The target is a zinc finger CGNR domain-containing protein.

Target sequence: MNQNAPNELEYIREFLNTWRIPNDTREPIDLLQTEEDIKLFMKEYFDEEFPFHTIEELRGFREDIRMTIEGEGSLQKWLEKYPFHVHIKDDMKGITYEPVYEENVYTKVLSIVLMSIQENVWGRLKACPDCRWVFYDHSRNGSKRWCGMYAGEEGGRACGTIAKVKNYRAKRKGRSGYDM

Starting binder sequence: SLLQRLFRADRHASSETIYRLLATRRKLYAYERYREAGGGDDPPESASFTAADQAEAERLLREAQ

Backbone model:
């Protein structure tokens, strides 16, 4: 089943999925662990290595974007830190966004988000409620809710995914708090 | 390219496959950066990509479909 987003929005989907929950362990994995991981990602999708500040800032940016898709986030603090000049095209039929300061990975990603909102395709980018995999909803009425990870299951109930992650976290966080 | 293929391997792969893909991608990327910077035929270990690494990459791509 095709989960790919159109145009550059697909790069945002792939960026978000650099944090993922694999089928077997159901433990989250972050693929952006080193600066080289980040540079590889940018070269692969943007054909260019954009500046970034720290791994921690980029991971926080990724999480804030994910939160807007999951319904509770905002990107306003990022737009304040990395502002754009807004230009109306000469034919009055479009808008372009130009970074006020030097271009970097944040401005590249933000420009894609802004254009995707403007083109009415942002709202179809969704995260699976069970495994948080980010997919593009190609359904006719935009009503798909799960990634469809398991063939033939509309719920995509990676039903074991949530339970397994929850049980593992409980063992790691609180229950193993008794001293050894 | 091989790097592109390693990057786009099966998104639902097992955690072991994901870790091996990540390690292999890093090695290949480090090697490519070394060569782009004008490095010679005898890279340091941190920038090497051997025949064994090539074979591992091809095996992982077959596994990940």
């Amino acid at each position: 089943m095709n989960q790919n987003a159109p145009n550059e929005l697909e790069y945002i989907r792939e960026f978000l999925n650099t944090w993922r929950i694999p089928n077997d362990t159901r433990e989250p994995i972050d693929l952006l662990q080193t600066e080289e991981d980040i540079k590889l990602f940018m070269k692969e999708y943007f054909d260019e290595e954009f500046p970034f500040h720290t791994i921690e800032e980029l991971r926080g940016f990724r999480e804030d974007i994910r939160m807007t898709i999951e319904g509770e986030g905002s990107l306003q603090k990022w737009l304040e830190k990395y502002p754009f000049h807004v230009h109306i095209k000469d034919d009055m039929k479009g808008i372009t966004y130009e970074p006020v300061y030097e271009e970097n990975v944040y401005t590249k990603v933000l420009s894609i988000v802004l254009m995707s909102i403007q083109e009415n395709v942002w709202g179809r980018l969704k995260a699976c409620p069970d495994c948080r995999w980010v997919f593009y909803d190609h359904s006719r009425n935009g009503s798909k809710r799960w990634c469809g990870m398991y063939a033939g299951e509309e719920g995509g109930r990676a039903c074991g995914t949530i339970a397994k992650v929850k049980n593992y976290r409980a063992k790691r966080k609180g229950r193993s708090g008794y001293d050894m | 390219s091989l790097l592109q293929r390693l990057f786009r391997a099966d998104r639902h792969a097992s955690s072991e496959t994901i870790y091996r893909l990540l390690a292999t991608r890093r090695k290949l990327y480090a090697y490519e950066r070394y060569r782009e910077a004008g490095g010679g035929d005898d890279p340091p270990e941190s920038a090497s990509f051997t025949a064994a690494d090539q074979a591992e990459a091809e095996r992982l791509l077959r596994e990940a479909q």

All structures and binding outcomes here are computed predictions, not measurements.

Round 1 makes the binder edits Gln4Arg and His12Asn, and predicted binding is about the same. Arg4 forms a salt bridge with target Glu44, where glutamine only packed, while Asn12 trades contact with target Met149 for a hydrogen bond to target Asn23. The binder shifts position without net benefit, so the starting design remains the reference, on which new edits are made and judged.

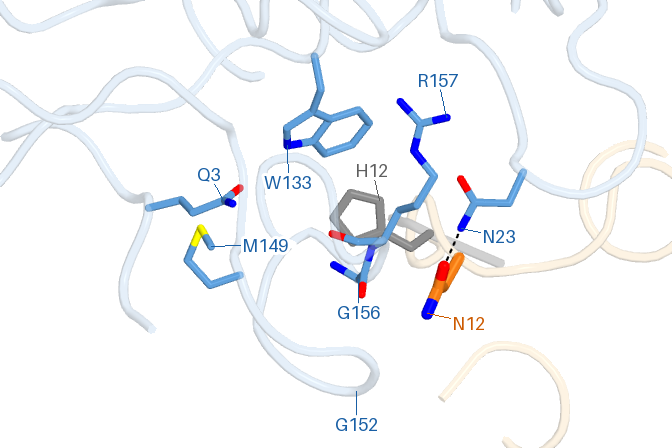
His12Asn, with the old side chain gray, the new one orange, and target residues including Asn23 and Met149 blue. These views use one predicted model apiece and draw its polar contacts as dashes; the description keeps to bonds found in a majority of the models.

Round 2 tries Tyr29Glu and Glu32Lys, giving a comparable predicted binder. Tyr29 lies against target Lys39, Leu40 and Lys43 and hydrogen-bonds to target Glu49, whereas Glu29 sits near the like-charged target Asp37. Position 32 makes no lasting contact either way. A new salt bridge from binder Arg25 to target Asp37 may offset the losses. Neither edit is kept.

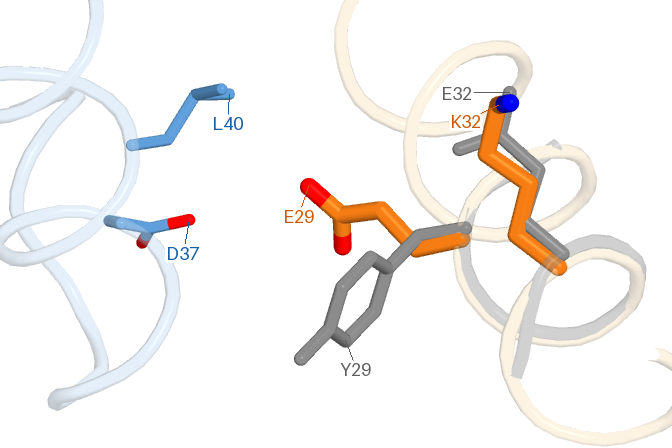
Tyr29Glu and Glu32Lys near target Asp37 and Leu40, with the old binder superimposed on the new pose.

In round 3, Arg26Asn and Glu36Asp yield a poorer predicted binder. In the reference, binder Arg26 hydrogen-bonds to target Gln33 and pairs with target Asp37, while binder Glu36 pairs with target Lys43. Shorter side chains may fail to reach these partners, but the variant cannot be placed reliably enough to tell.

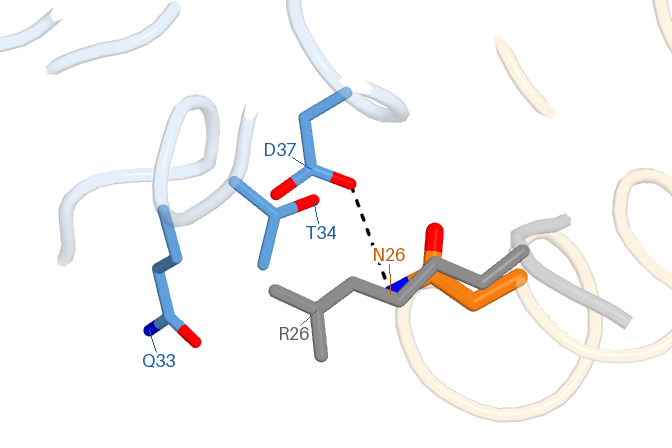
Arg26Asn beside target Gln33, Thr34 and Asp37.

Round 4 combines Gln4Ser with Ala30Arg, and the result is a better predicted binder. Ser4 hydrogen-bonds to target Glu44 instead of merely resting on it. Ala30 has no steady partner, but the long, positive Arg30 reaches target Glu36 and forms a salt bridge. Either edit could be responsible, and both enter the reference.

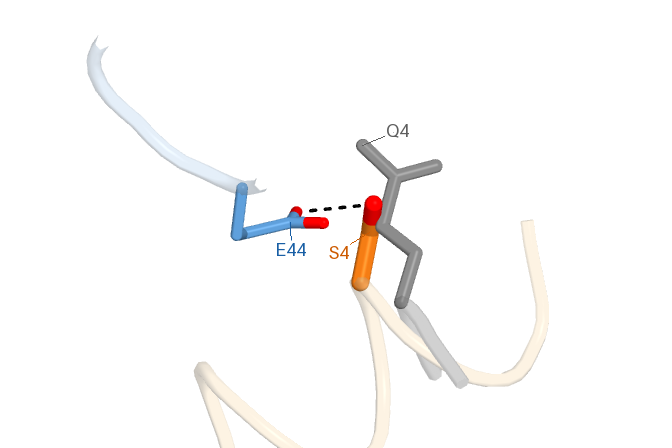
Gln4Ser beside target Glu44.

Round 5 introduces Phe7Leu and Tyr29Val, producing a poorer predicted binder. Phe7, on the binder's first helix, covers a helical target patch of Leu40, Phe41, Glu44 and Tyr45, and leucine loses touch with the aromatic pair. Val29 gives up the hydrogen bond to target Glu49, and binder Arg30 and Glu36 lose their salt bridges. The smaller side chains probably fill the interface less well.

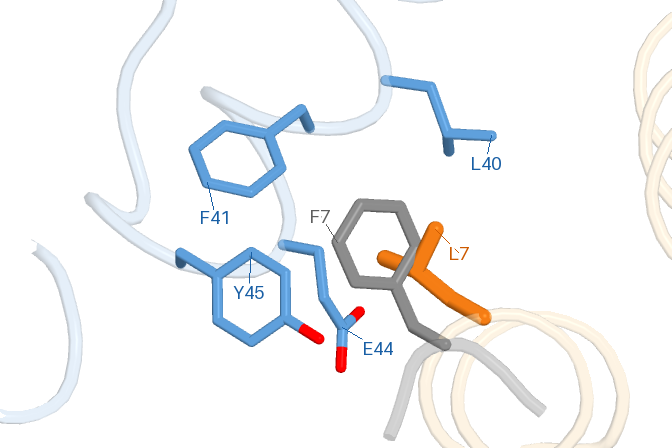
Phe7Leu with target Leu40, Phe41, Glu44 and Tyr45.

In round 6, Tyr19Lys gives a better predicted binder. On the binder's second helix, Tyr19 rests on target Ile29, which lysine only grazes. Meanwhile, binder Asp10, Ile18 and Leu22 gain contact with target Leu31, suggesting that removing the bulky ring lets the surrounding surface settle closer. Lys19 is carried forward.

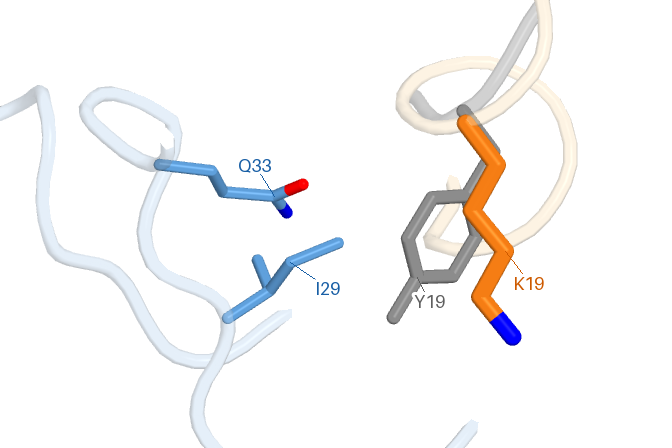
Tyr19Lys near target Ile29 and Gln33.

Round 7 pairs Ser4Tyr with Phe7Met, and this variant is a better predicted binder. Tyr4 hydrogen-bonds to target Glu44 through its backbone and adds packing against target Tyr45. Flexible, nonpolar Met7 covers the same patch as phenylalanine. Binder Ser1 and Arg8 gain hydrogen bonds to target Glu44 and Asn4, respectively, although Arg8 loses its salt bridge to that glutamate. The two edits cannot be credited separately, and both join the reference.

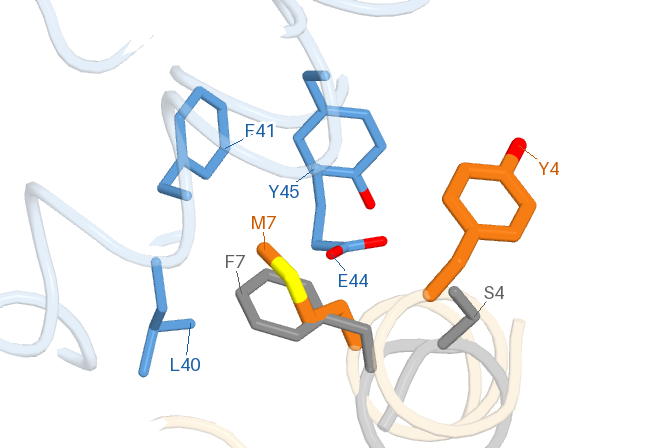
Ser4Tyr and Phe7Met with target Leu40, Phe41, Glu44 and Tyr45.

With Arg11Leu and Ala13Ile, round 8 produces a poorer predicted binder. Both sit in the loop after the binder's first helix. Arg11 lies against target Trp133, as arginine often does with aromatic rings, while leucine finds no stable partner. Ile13 reaches target Tyr150, where alanine only brushed target Pro22. That apparently fails to repay the losses, which include binder Asp10's salt bridge to target Arg20.

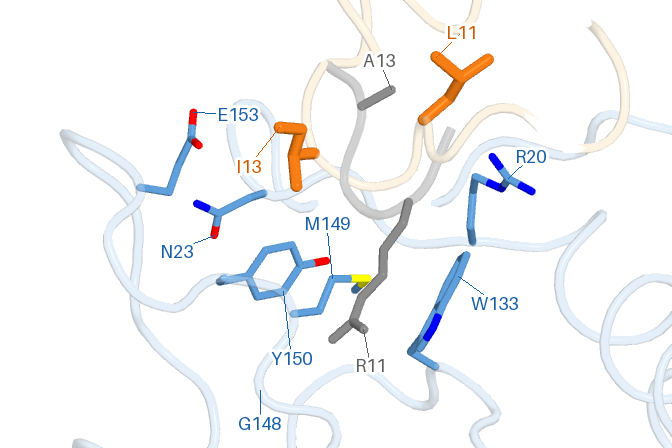
Arg11Leu and Ala13Ile near target Arg20, Trp133 and Tyr150.

Round 9 tests Met7Arg and Asp10Ser, which make a far poorer predicted binder. Arg7 forms salt bridges with target Glu14 and Glu44 but abandons target Leu40 and Phe41. Uncharged Ser10 cannot keep the salt bridge to target Arg20. The new charge pairs seem a poor exchange for nonpolar packing, though either edit may contribute.

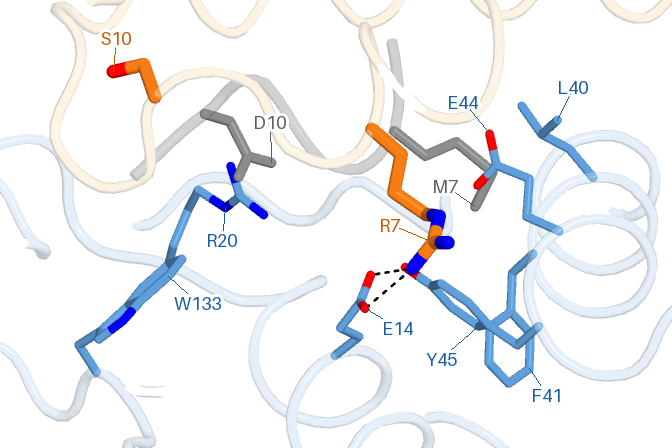
Met7Arg and Asp10Ser among target Glu14, Arg20, Leu40, Phe41 and Glu44.

Round 10 makes Met7His alone, and the variant is a far poorer predicted binder. Histidine touches target Phe41 and Tyr45, even hydrogen-bonding to the latter, but loses methionine's contacts with target Leu40 and Glu44. This single edit isolates position 7 and suggests that it needs nonpolar coverage of the whole patch.

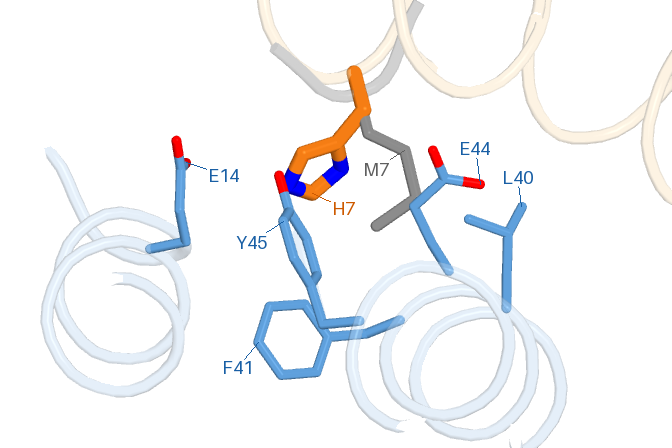
Met7His with target Leu40, Phe41, Glu44 and Tyr45.

In round 11, Ile18Lys yields a much poorer predicted binder. Ile18, on the binder's second helix, nestles against Arg20, Pro22 and Ile29 in a target loop. The variant's placement is uncertain, but a positive charge would plausibly be unwelcome among nonpolar side chains and beside an arginine.

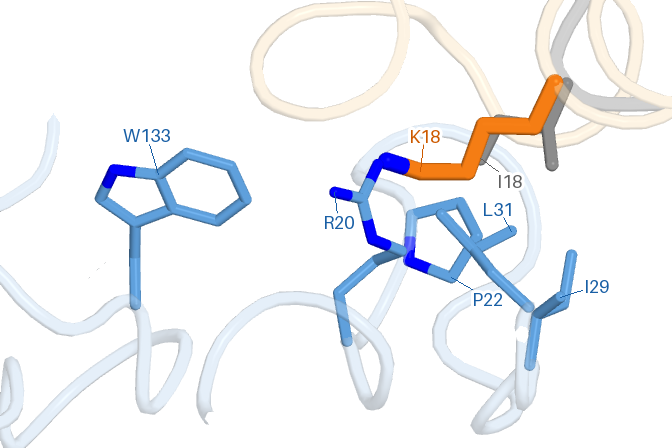
Ile18Lys near target Arg20, Pro22 and Ile29, with the variant superimposed on the reference pose.

Round 12 tries Ile18Gln, giving a poorer predicted binder. Glutamine retains contact with target Ile29 and hydrogen-bonds to target Arg20, but leaves target Pro22. Binder Ser15 also loses a hydrogen bond to target Asp24. A neutral polar group costs less than lysine, yet both results point to a preference for nonpolar packing here.

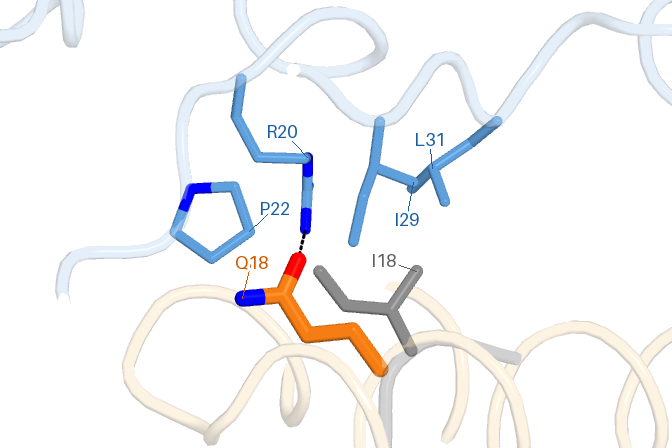
Ile18Gln with target Arg20, Pro22, Ile29 and Leu31.

Leu3Lys and Ser14Tyr, in round 13, make a far poorer predicted binder. In the reference, Leu3 leans on target Glu44 and Ser14 just skims target Asp24. Tyrosine might crowd the target loop, or lysine might disturb the first helix's packing, but without a dependable model of the complex the cause stays open.

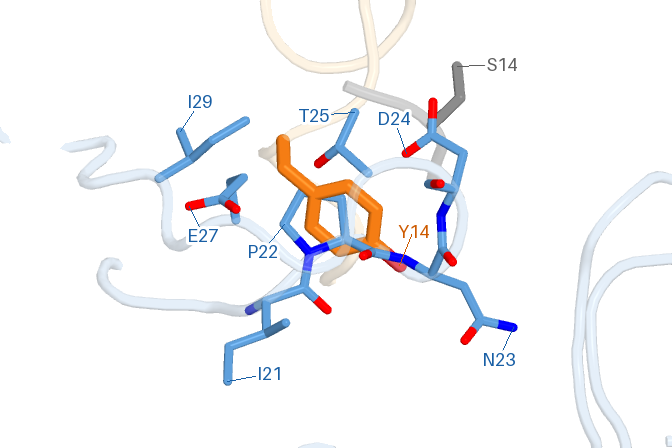
Ser14Tyr near target Pro22, Asn23 and Asp24, with the variant superimposed on the reference pose.

Round 14 brings together Asp10Thr and Glu36Trp, and the outcome is a much poorer predicted binder. These edits remove the negative charges that pair with target Arg20 and Lys43, respectively. Loss of those salt bridges is a reasonable explanation, although the variant's own contacts cannot be assigned.

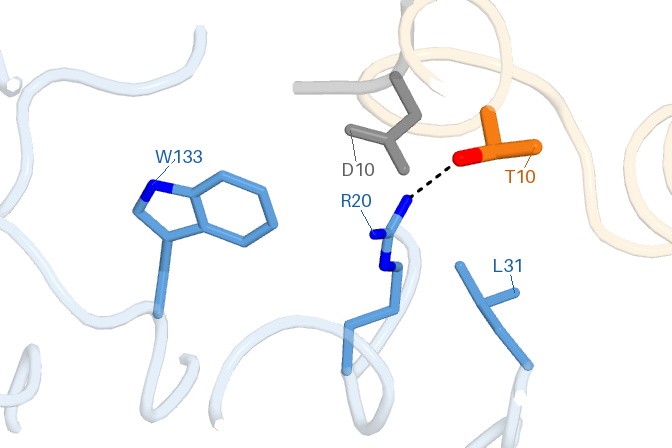
Asp10Thr near target Arg20, Leu31 and Trp133.

In round 15, Tyr4Val and Tyr29Trp give a poorer predicted binder. Val4 scarcely reaches target Glu44 and loses target Tyr45. Trp29 packs against the same target residues as tyrosine but drops the hydrogen bond to target Glu49. Binder Ser1 and Arg8 also lose polar contacts, so the cost may be spread over several positions.

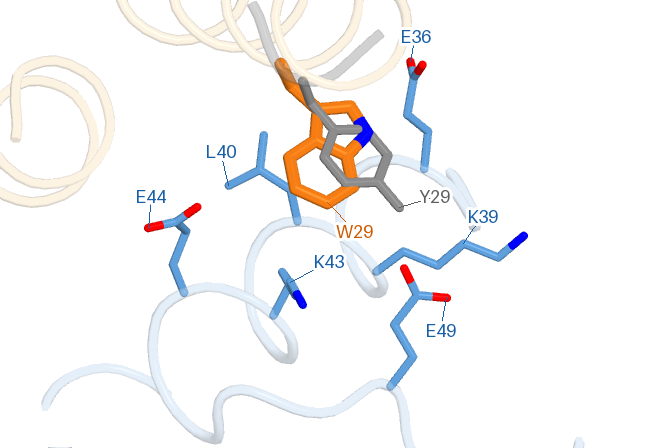
Tyr29Trp with target Glu36, Lys39, Leu40, Lys43 and Glu49.

Round 16 applies Ser1Gln and Arg11Ile, and the variant is a poorer predicted binder. Gln1 loses serine's hydrogen bond to target Glu44. Ile11 makes a backbone hydrogen bond to target Arg20 but no longer touches target Trp133. The parallel with round 8 suggests that the tryptophan contact matters, though neither round isolates it.

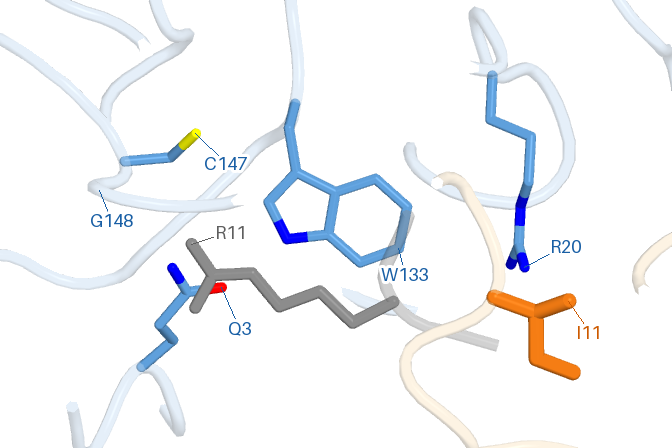
Arg11Ile near target Arg20 and Trp133.

The best design is the reference established in round 7. It differs from the start by Gln4Tyr, Phe7Met, Tyr19Lys and Ala30Arg, and is a far better predicted binder, with a confidently modelled interface.

Final binder sequence: SLLYRLMRADRHASSETIKRLLATRRKLYRYERYREAGGGDDPPESASFTAADQAEAERLLREAQ

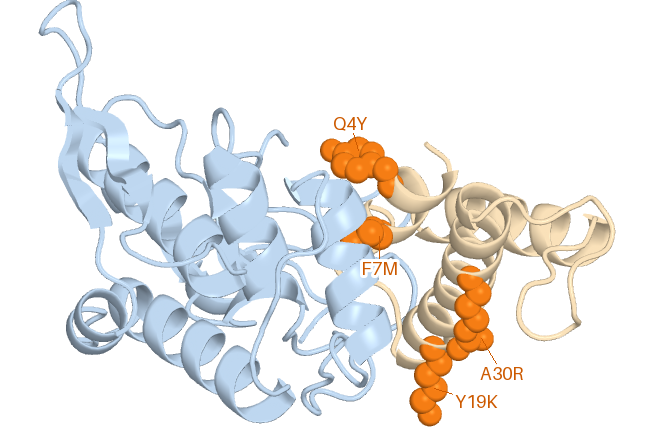
The final complex, with the target pale blue, the binder pale orange, and side chains that differ from the start as orange spheres.

For this target, the predictions favor nonpolar anchors at binder positions 7 and 18. Methionine or phenylalanine at 7 spans target Leu40, Phe41, Glu44 and Tyr45, while isoleucine at 18 fits against target Pro22 and Ile29. Next to it, binder position 19 does better with lysine than tyrosine.

Evidence for the surrounding positions comes from paired edits and is less certain. It favors binder Tyr4 against target Tyr45 and binder Arg11 against target Trp133, along with complementary charges: binder Asp10, Arg26, Arg30 and Glu36 facing target Arg20, Asp37, Glu36 and Lys43, respectively. Tyrosine suits binder position 29 but appears replaceable in some combinations. Above all, the predictions argue against polar or charged side chains at the anchors, even when they offer new hydrogen bonds or salt bridges.